# Tuning a minibinder against an AraC effector-binding domain

The target is an AraC effector-binding domain-containing protein from Bacteroidota.

Target sequence: MNANIEIKEIPTLELAFITQIGHEGLGNAYAKLIQWAAPKGLLKEDSKMATIYHDSFKITDPDKVRMSACLILNEKTEVSGEIGLTTIEKGKFIVGHFEIGIHEFEKSWTGLFIWMNENGYKKAERNPFEIYHNNFNEHPEKIAIVDFYIPIE

Starting binder sequence: DLDELFDEAIDKLMELVDVIEKDDPSMAFMFSIQEAQELIKVYKSGDKEELEELIEEFEEMKEAFEEYLEEKEEENQ

Here is the predicted structure of the unmutated complex.
Amino acid sequence: MNANIEIKEIPTLELAFITQIGHEGLGNAYAKLIQWAAPKGLLKEDSKMATIYHDSFKITDPDKVRMSACLILNEKTEVSGEIGLTTIEKGKFIVGHFEIGIHEFEKSWTGLFIWMNENGYKKAERNPFEIYHNNFNEHPEKIAIVDFYIPIE
Amino acid sequence: DLDELFDEAIDKLMELVDVIEKDDPSMAFMFSIQEAQELIKVYKSGDKEELEELIEEFEEMKEAFEEYLEEKEEENQ
Repeated sequence: MNANIEIKEIPTLELAFITQIGHEGLGNAYAKLIQWAAPKGLLKEDSKMATIYHDSFKITDPDKVRMSACLILNEKTEVSGEIGLTTIEKGKFIVGHFEIGIHEFEKSWTGLFIWMNENGYKKAERNPFEIYHNNFNEHPEKIAIVDFYIPIE
Repeated sequence: DLDELFDEAIDKLMELVDVIEKDDPSMAFMFSIQEAQELIKVYKSGDKEELEELIEEFEEMKEAFEEYLEEKEEENQ
């Protein structure tokens, strides 16, 4: 596993979100978020997508894992319907920077949690999440560049 | 109109993602995230021509993927 793993203090993030159960329909949630955001003037050239995991894949049926598709915002705004607002509060995280194929996400998450345990860190009672940094179609080897975040005590 | 082209591009992306999801939900998931990020960049750059090209590409990809799924279903019969 080729990853750069660091402990970082992460500032508070503001996010618009749509929650899904399992992967079915999750892909369109990101598209819906940016379609909603554009006429409100909420998009920037460097806007980032994220995913917050509300259930552990270790103990939850993959089809029943609650996940939030997220758009990271620079300001609070009003929302309605299926779109909500949330924050990721400032805090300490294990941050793993991964350059991996799209089918290597689960293995990489597992490796990061193993690293956490081997290095004596304890997961805080907050949600892990990930932030995406590239369009993998532009990468010659179809590699996703993604940061995985584990909240720690 | 840039806003109208962006809205159309998103609609076409969602149609394509629905078709991909029938075969590979993980691919549909990542494809949508990364194309959404690309669409943001194109939208903020003001490049209407690139939005028009993406709309055509999404439509062509959808048709190709639908044909692939039909062939795959026939092989399973």

Every structure and binding outcome here is a computed prediction, not a measurement.

## Round 1: D18E/M30F

Could D18E/M30F weaken the interaction? Yes, predicted binding falls far below that of the starting sequence, which remains the working design.

On the binder's first helix, E18 keeps the hydrogen bond to target N28. On its second, F30 still meets target I102, F105 and A144 but trades Y132 for F136. A rigid ring may fit this hydrophobic patch less well than flexible methionine, though either mutation could be responsible.

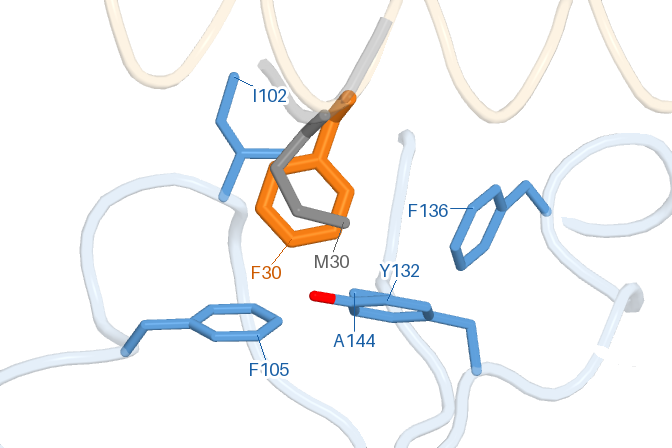
M30F, with the old side chain in gray and the new in orange, beside target I102, F105, Y132, F136 and A144 in blue. Only one of the repeated predictions is pictured each time, with dashes for its possible hydrogen bonds; the text counts only contacts that most of the models share.

## Round 2: I10V/Q34G

How does I10V/Q34G compare with the working design? It is predicted to outperform it, and both mutations carry forward.

The smaller V10 keeps the first helix against target A31, I34 and Q35, while binder position 34 only grazes the target before and after. Nearby, binder M27 and M30 gain contact with target F136, and binder F31 with target N137. Less bulk may let the second helix settle closer.

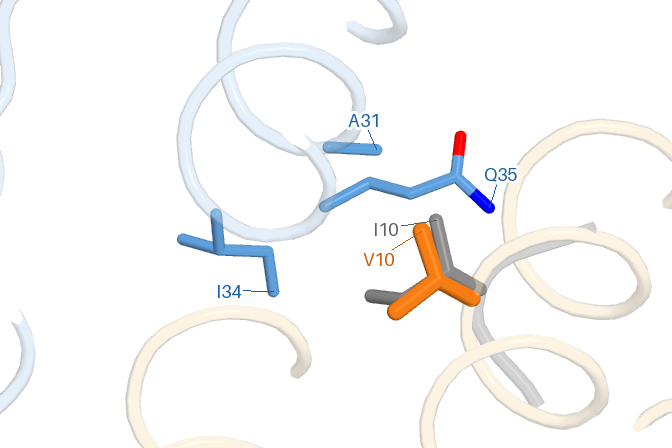
I10V beside target A31, I34 and Q35.

## Round 3: F6L/D18N

Is F6L/D18N an improvement or a regression? A large predicted regression, so it is dropped.

Binder F6 reaches target I34 and A38, whereas leucine reaches only I34, and binder V10 loses its own contact with that residue. The new N18 still hydrogen-bonds to target N28. Thinner hydrophobic packing is a plausible cause, although the lost charge at position 18 may also matter.

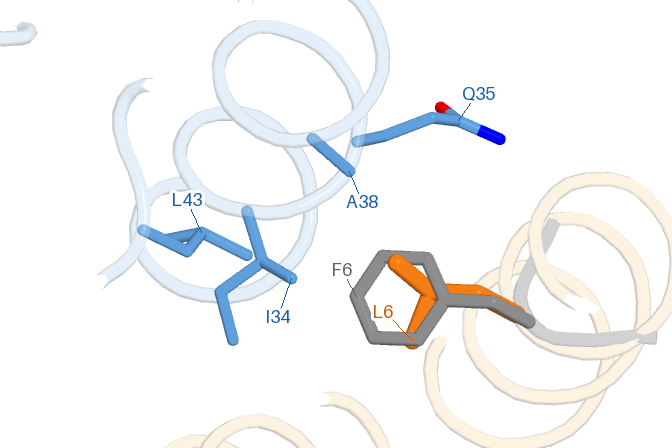
F6L with target I34, Q35, A38 and L43.

## Round 4: D7S/D18N/E38F/K44Y

What is the expected effect of D7S/D18N/E38F/K44Y? It is predicted to diminish binding sharply, so the working design stays.

Originally, binder D7, D18 and K44 hydrogen-bond to target Q35, N28 and the L43 backbone, respectively, while binder E38 sits near target E138. The variant cannot be placed reliably on the target, so there are no trustworthy new contacts to explain the drop.

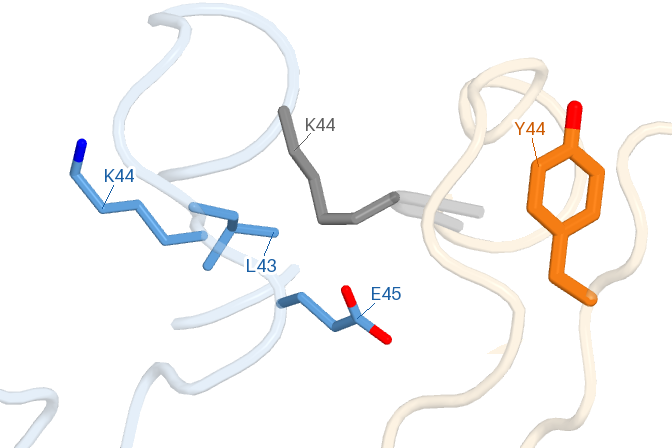
K44Y, overlaid on the earlier design's pose, beside target L43, K44 and E45.

## Round 5: D11H/I40L

Is there any binding benefit from D11H/I40L? None: the pair is a major predicted liability and is set aside.

Histidine gives up binder D11's hydrogen bond to target Q35. On the second helix, I40 touches target I34, L43, E45 and S47, but leucine retains only L43. Since the two are equally large, side-chain shape may matter here, alongside the missing hydrogen bond.

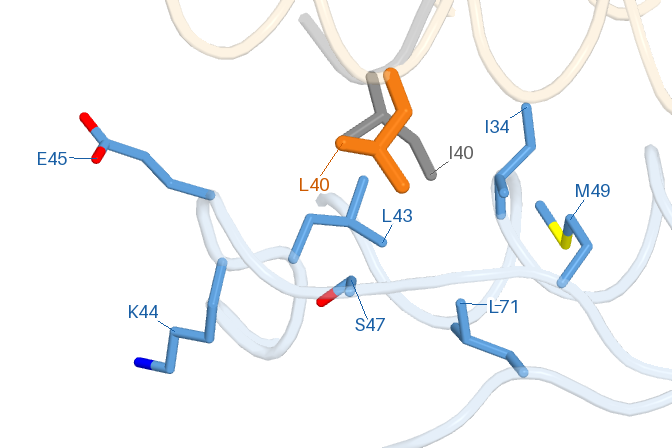
I40L amid target residues including I34, L43, E45 and S47.

## Round 6: E21D/S26K/F29S/K44V

Is E21D/S26K/F29S/K44V worth synthesizing for tighter binding? Likely so: it is predicted to bind better and becomes the working design.

Binder F29 lies against target H23, L26 and Y30; serine instead hydrogen-bonds to the target's G27 backbone. Binder D21 keeps the bond to the target's G25 backbone, despite the like charge of target E24. Binder position 26 remains marginal, and V44 keeps lysine's packing without its bond to the target's L43 backbone. A small polar residue may suit position 29, but the credit cannot be divided.

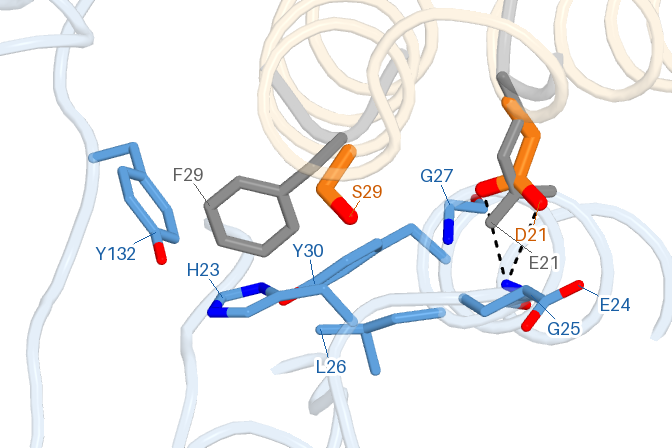
F29S and E21D near target H23 through G27, Y30 and Y132.

## Round 7: D7N/K26E/G34E/E75A

Could D7N/K26E/G34E/E75A weaken the interaction? Unlikely; predicted binding stays similar, and nothing carries forward.

Binder N7 still bonds to target Q35, and binder A75 is off the interface. E26 now rests against target H23 and H103, and E34 hydrogen-bonds to the target backbone at N135 and F136. Binder E35 loses its bond to target N135, perhaps offsetting those gains.

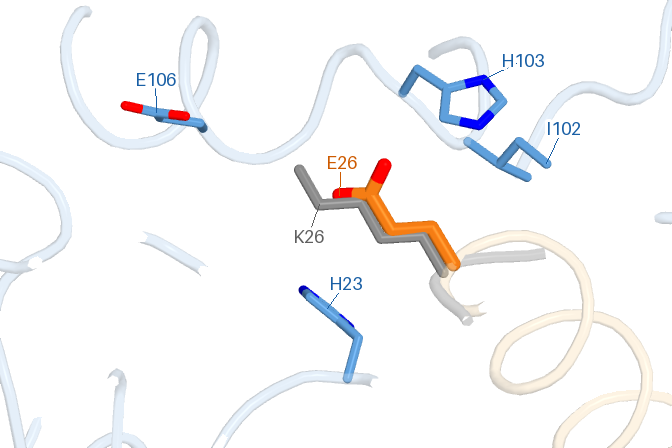
K26E with target H23, I102, H103 and E106.

## Round 8: F31H/S45K

How does F31H/S45K measure up? It is expected to match the working design, which stays.

At binder position 31, histidine leans on target N137 just as phenylalanine does, suggesting either ring serves. Binder position 45 has no consistent target contact as serine or lysine.

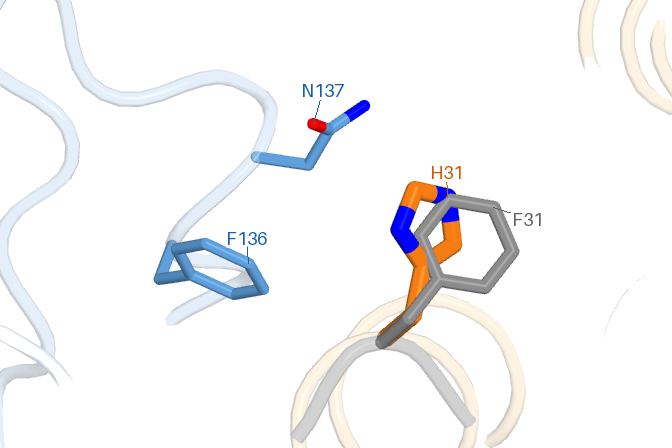
F31H beside target F136 and N137.

## Round 9: D11N/S29A/G34E/E35Q

Is D11N/S29A/G34E/E35Q a step forward or back? Neither; it is predicted to perform on par and is not adopted.

Binder N11 preserves the hydrogen bond to target Q35, and E34 stays peripheral. A29 exchanges serine's hydrogen bond for packing against target L26, while binder Q35 loses glutamate's bond to target N135. Neither lost bond appears essential.

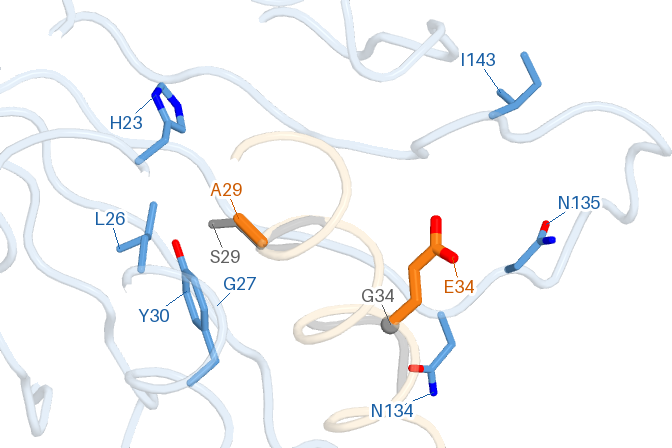
S29A and G34E with target residues including L26, G27, N135 and I143.

## Round 10: D7N/E71A

What should D7N/E71A do to binding? No effect is expected, so the working design stands.

Binder N7 loses aspartate's packing against target Q35 but stays linked to it through a backbone hydrogen bond, which may suffice. Position 71, on the binder's third helix, makes no lasting target contact either way.

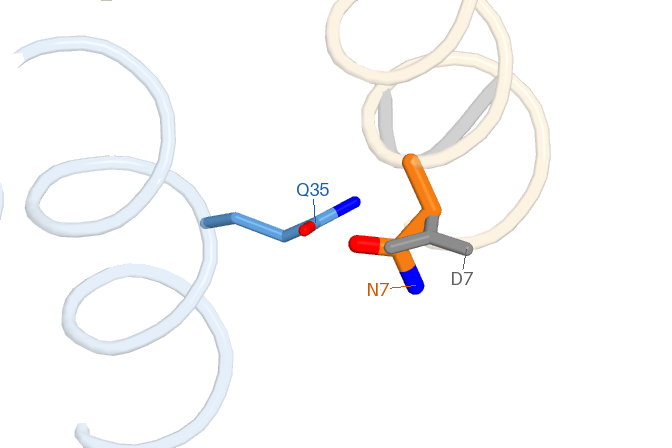
D7N next to target Q35.

## Round 11: D7N/E38I

Does D7N/E38I offer any benefit? The prediction is no benefit and no harm, and neither mutation is kept.

Binder N7 again bonds to target Q35. Isoleucine removes binder E38's like-charge pairing with target E138 and touches target N135. That sounds helpful, but the repulsion may be mild to begin with.

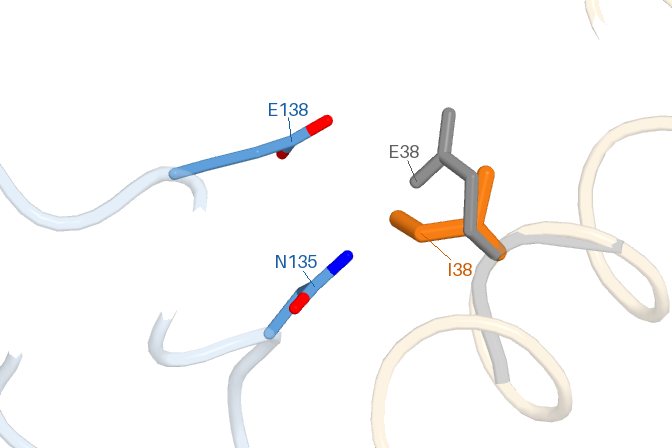
E38I near target N135 and E138.

## Round 12: D18S/D21Y/F31Y/S32L

Is D18S/D21Y/F31Y/S32L worth making for tighter binding? No, it is predicted to bind worse and is discarded.

Binder positions 18, 21 and 32 lose their hydrogen bonds to target N28 and the G25 and G27 backbones, respectively. Y31 maintains contact with target N137, and L32 adds packing against target Y30. That packing apparently cannot replace the polar network.

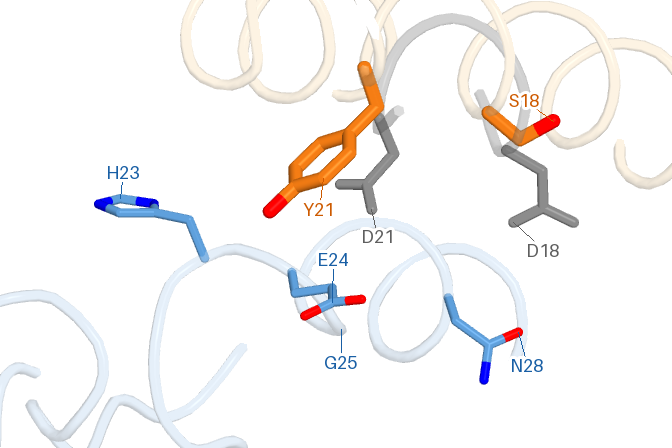
D21Y and D18S with target H23, E24, G25 and N28.

## Round 13: D7N/F65W

Might D7N/F65W loosen binding? Unlikely; it is expected to stay similar, leaving the working design in place.

Binder N7 holds target Q35 through a backbone hydrogen bond, and position 65, on the third helix, remains outside the interface. Binder S29 loses its bond to target G27, again without apparent cost.

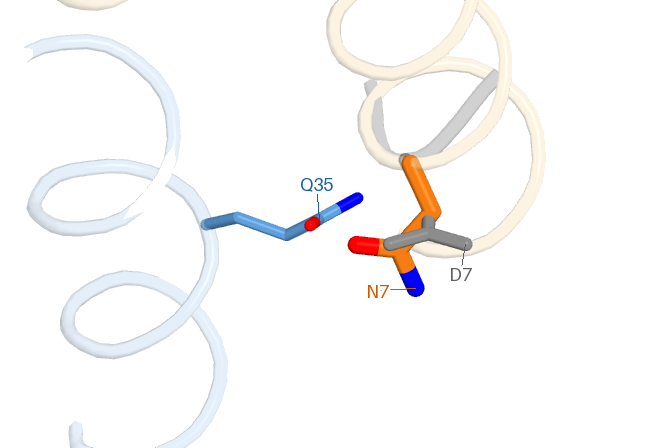
D7N alongside target Q35.

## Round 14: D18T/F31H

How does D18T/F31H fare against the working design? It is predicted to match it and is not carried forward.

Threonine retains binder D18's hydrogen bond to target N28, suggesting that a negative charge is optional there. Binder H31 adds a hydrogen bond to the ring's existing contact with target N137, with no net predicted gain.

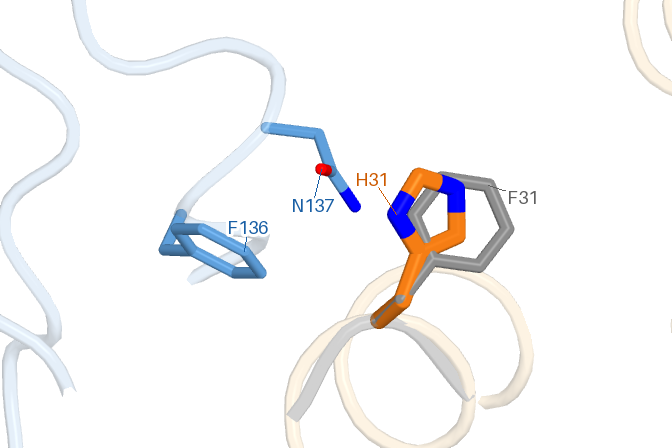
F31H with target F136 and N137.

## Round 15: E60A/E74A

Is E60A/E74A an improvement or a regression? Neither, by prediction, so the working design is retained.

Both positions lie on the binder's third helix, and neither engages the target steadily as glutamate or alanine, which likely explains the tie.

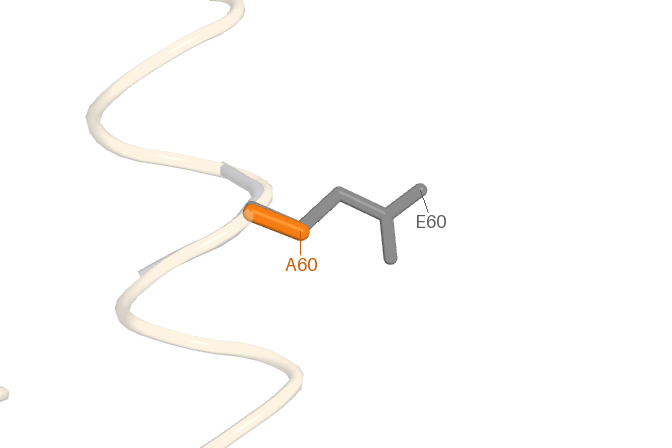
E60A, with no target residue close enough to draw.

## Round 16: F6M/L13I/I40G/V44Y

What effect is expected from F6M/L13I/I40G/V44Y? Predicted binding is greatly diminished, and the variant is dropped.

Binder F6 spans target I34, A38 and L43, but methionine keeps only A38. Glycine surrenders binder I40's packing against target I34, L43 and S47. Y44 retains only target K44, and binder position 13 remains marginal. Stripping this hydrophobic cluster is the likeliest cause, consistent with rounds 3 and 5.

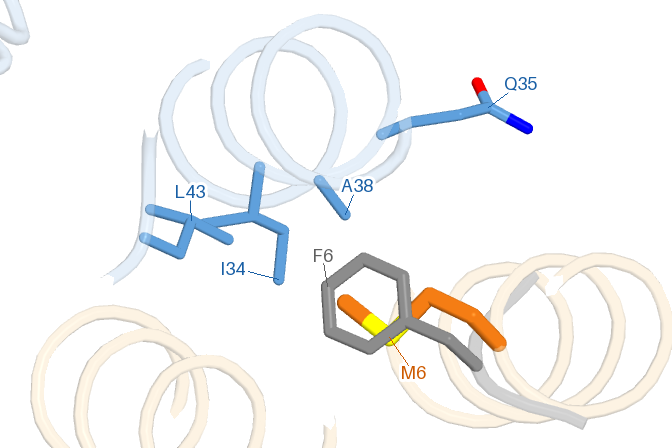
F6M beside target I34, Q35, A38 and L43.

## Round 17: M27L/F31H

Is anything gained from M27L/F31H? No benefit or harm is predicted, so the working design stays.

Leucine covers target I102 and F136 just as binder M27 does, suggesting either hydrophobic side chain fits. Binder H31 keeps contact with target N137 and adds F136.

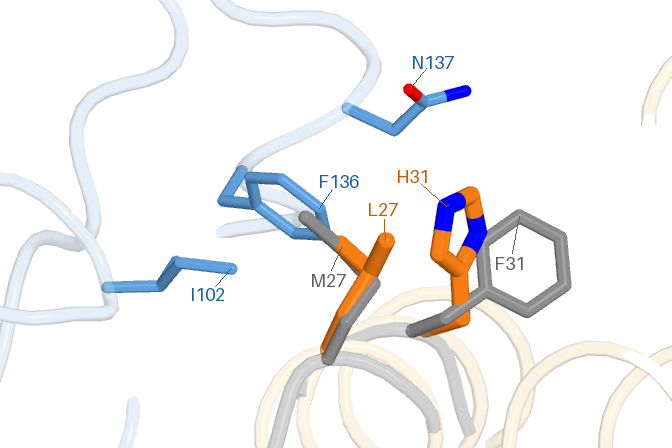
M27L and F31H with target I102, F136 and N137.

## What this target wants from a binder

The best design overall combines rounds 2 and 6, giving I10V/E21D/S26K/F29S/Q34G/K44V. It is predicted to bind better than the start, with a confidently modelled interface.

Final sequence: DLDELFDEAVDKLMELVDVIDKDDPKMASMFSIGEAQELIKVYVSGDKEELEELIEEFEEMKEAFEEYLEEKEEENQ

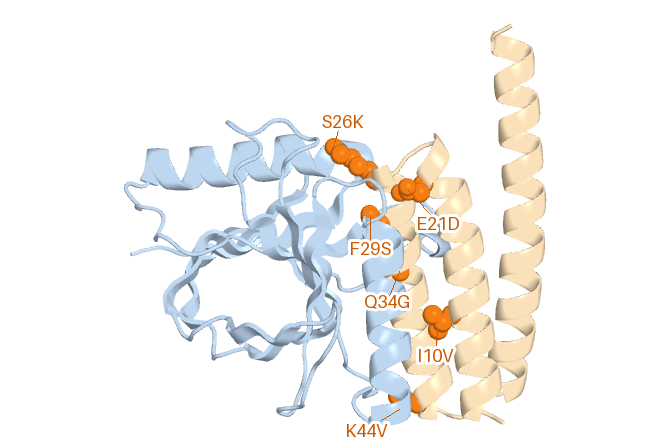
The final complex, with the target pale blue, the binder pale orange and side chains that differ from the start as orange spheres.

Because mutations always arrive in groups, preferences at single positions are inferences. The predictions favor phenylalanine at binder position 6 and isoleucine at 40, covering target I34 and L43, with valine at 10 nearby. Against the target's I102 and F136 patch, they favor methionine at binder position 30 and accept methionine or leucine at 27.

They also favor hydrogen-bonding residues: aspartate or asparagine at binder positions 7 and 11 for target Q35, and short polar side chains at 18, 21 and 32 for target N28, G25 and G27. Aspartate or threonine serves at 18, but the bond alone is no guarantee, since glutamate and asparagine can retain it in much poorer variants. Serine or alanine suits binder position 29, and valine is accepted at 44.

Changes on the third helix bring no evident gain. The predictions argue against shrinking or reshaping binder F6 and I40, against stripping the polar contacts around target G25 to N28 and, more tentatively, against aromatic rings at binder positions 30 and 44.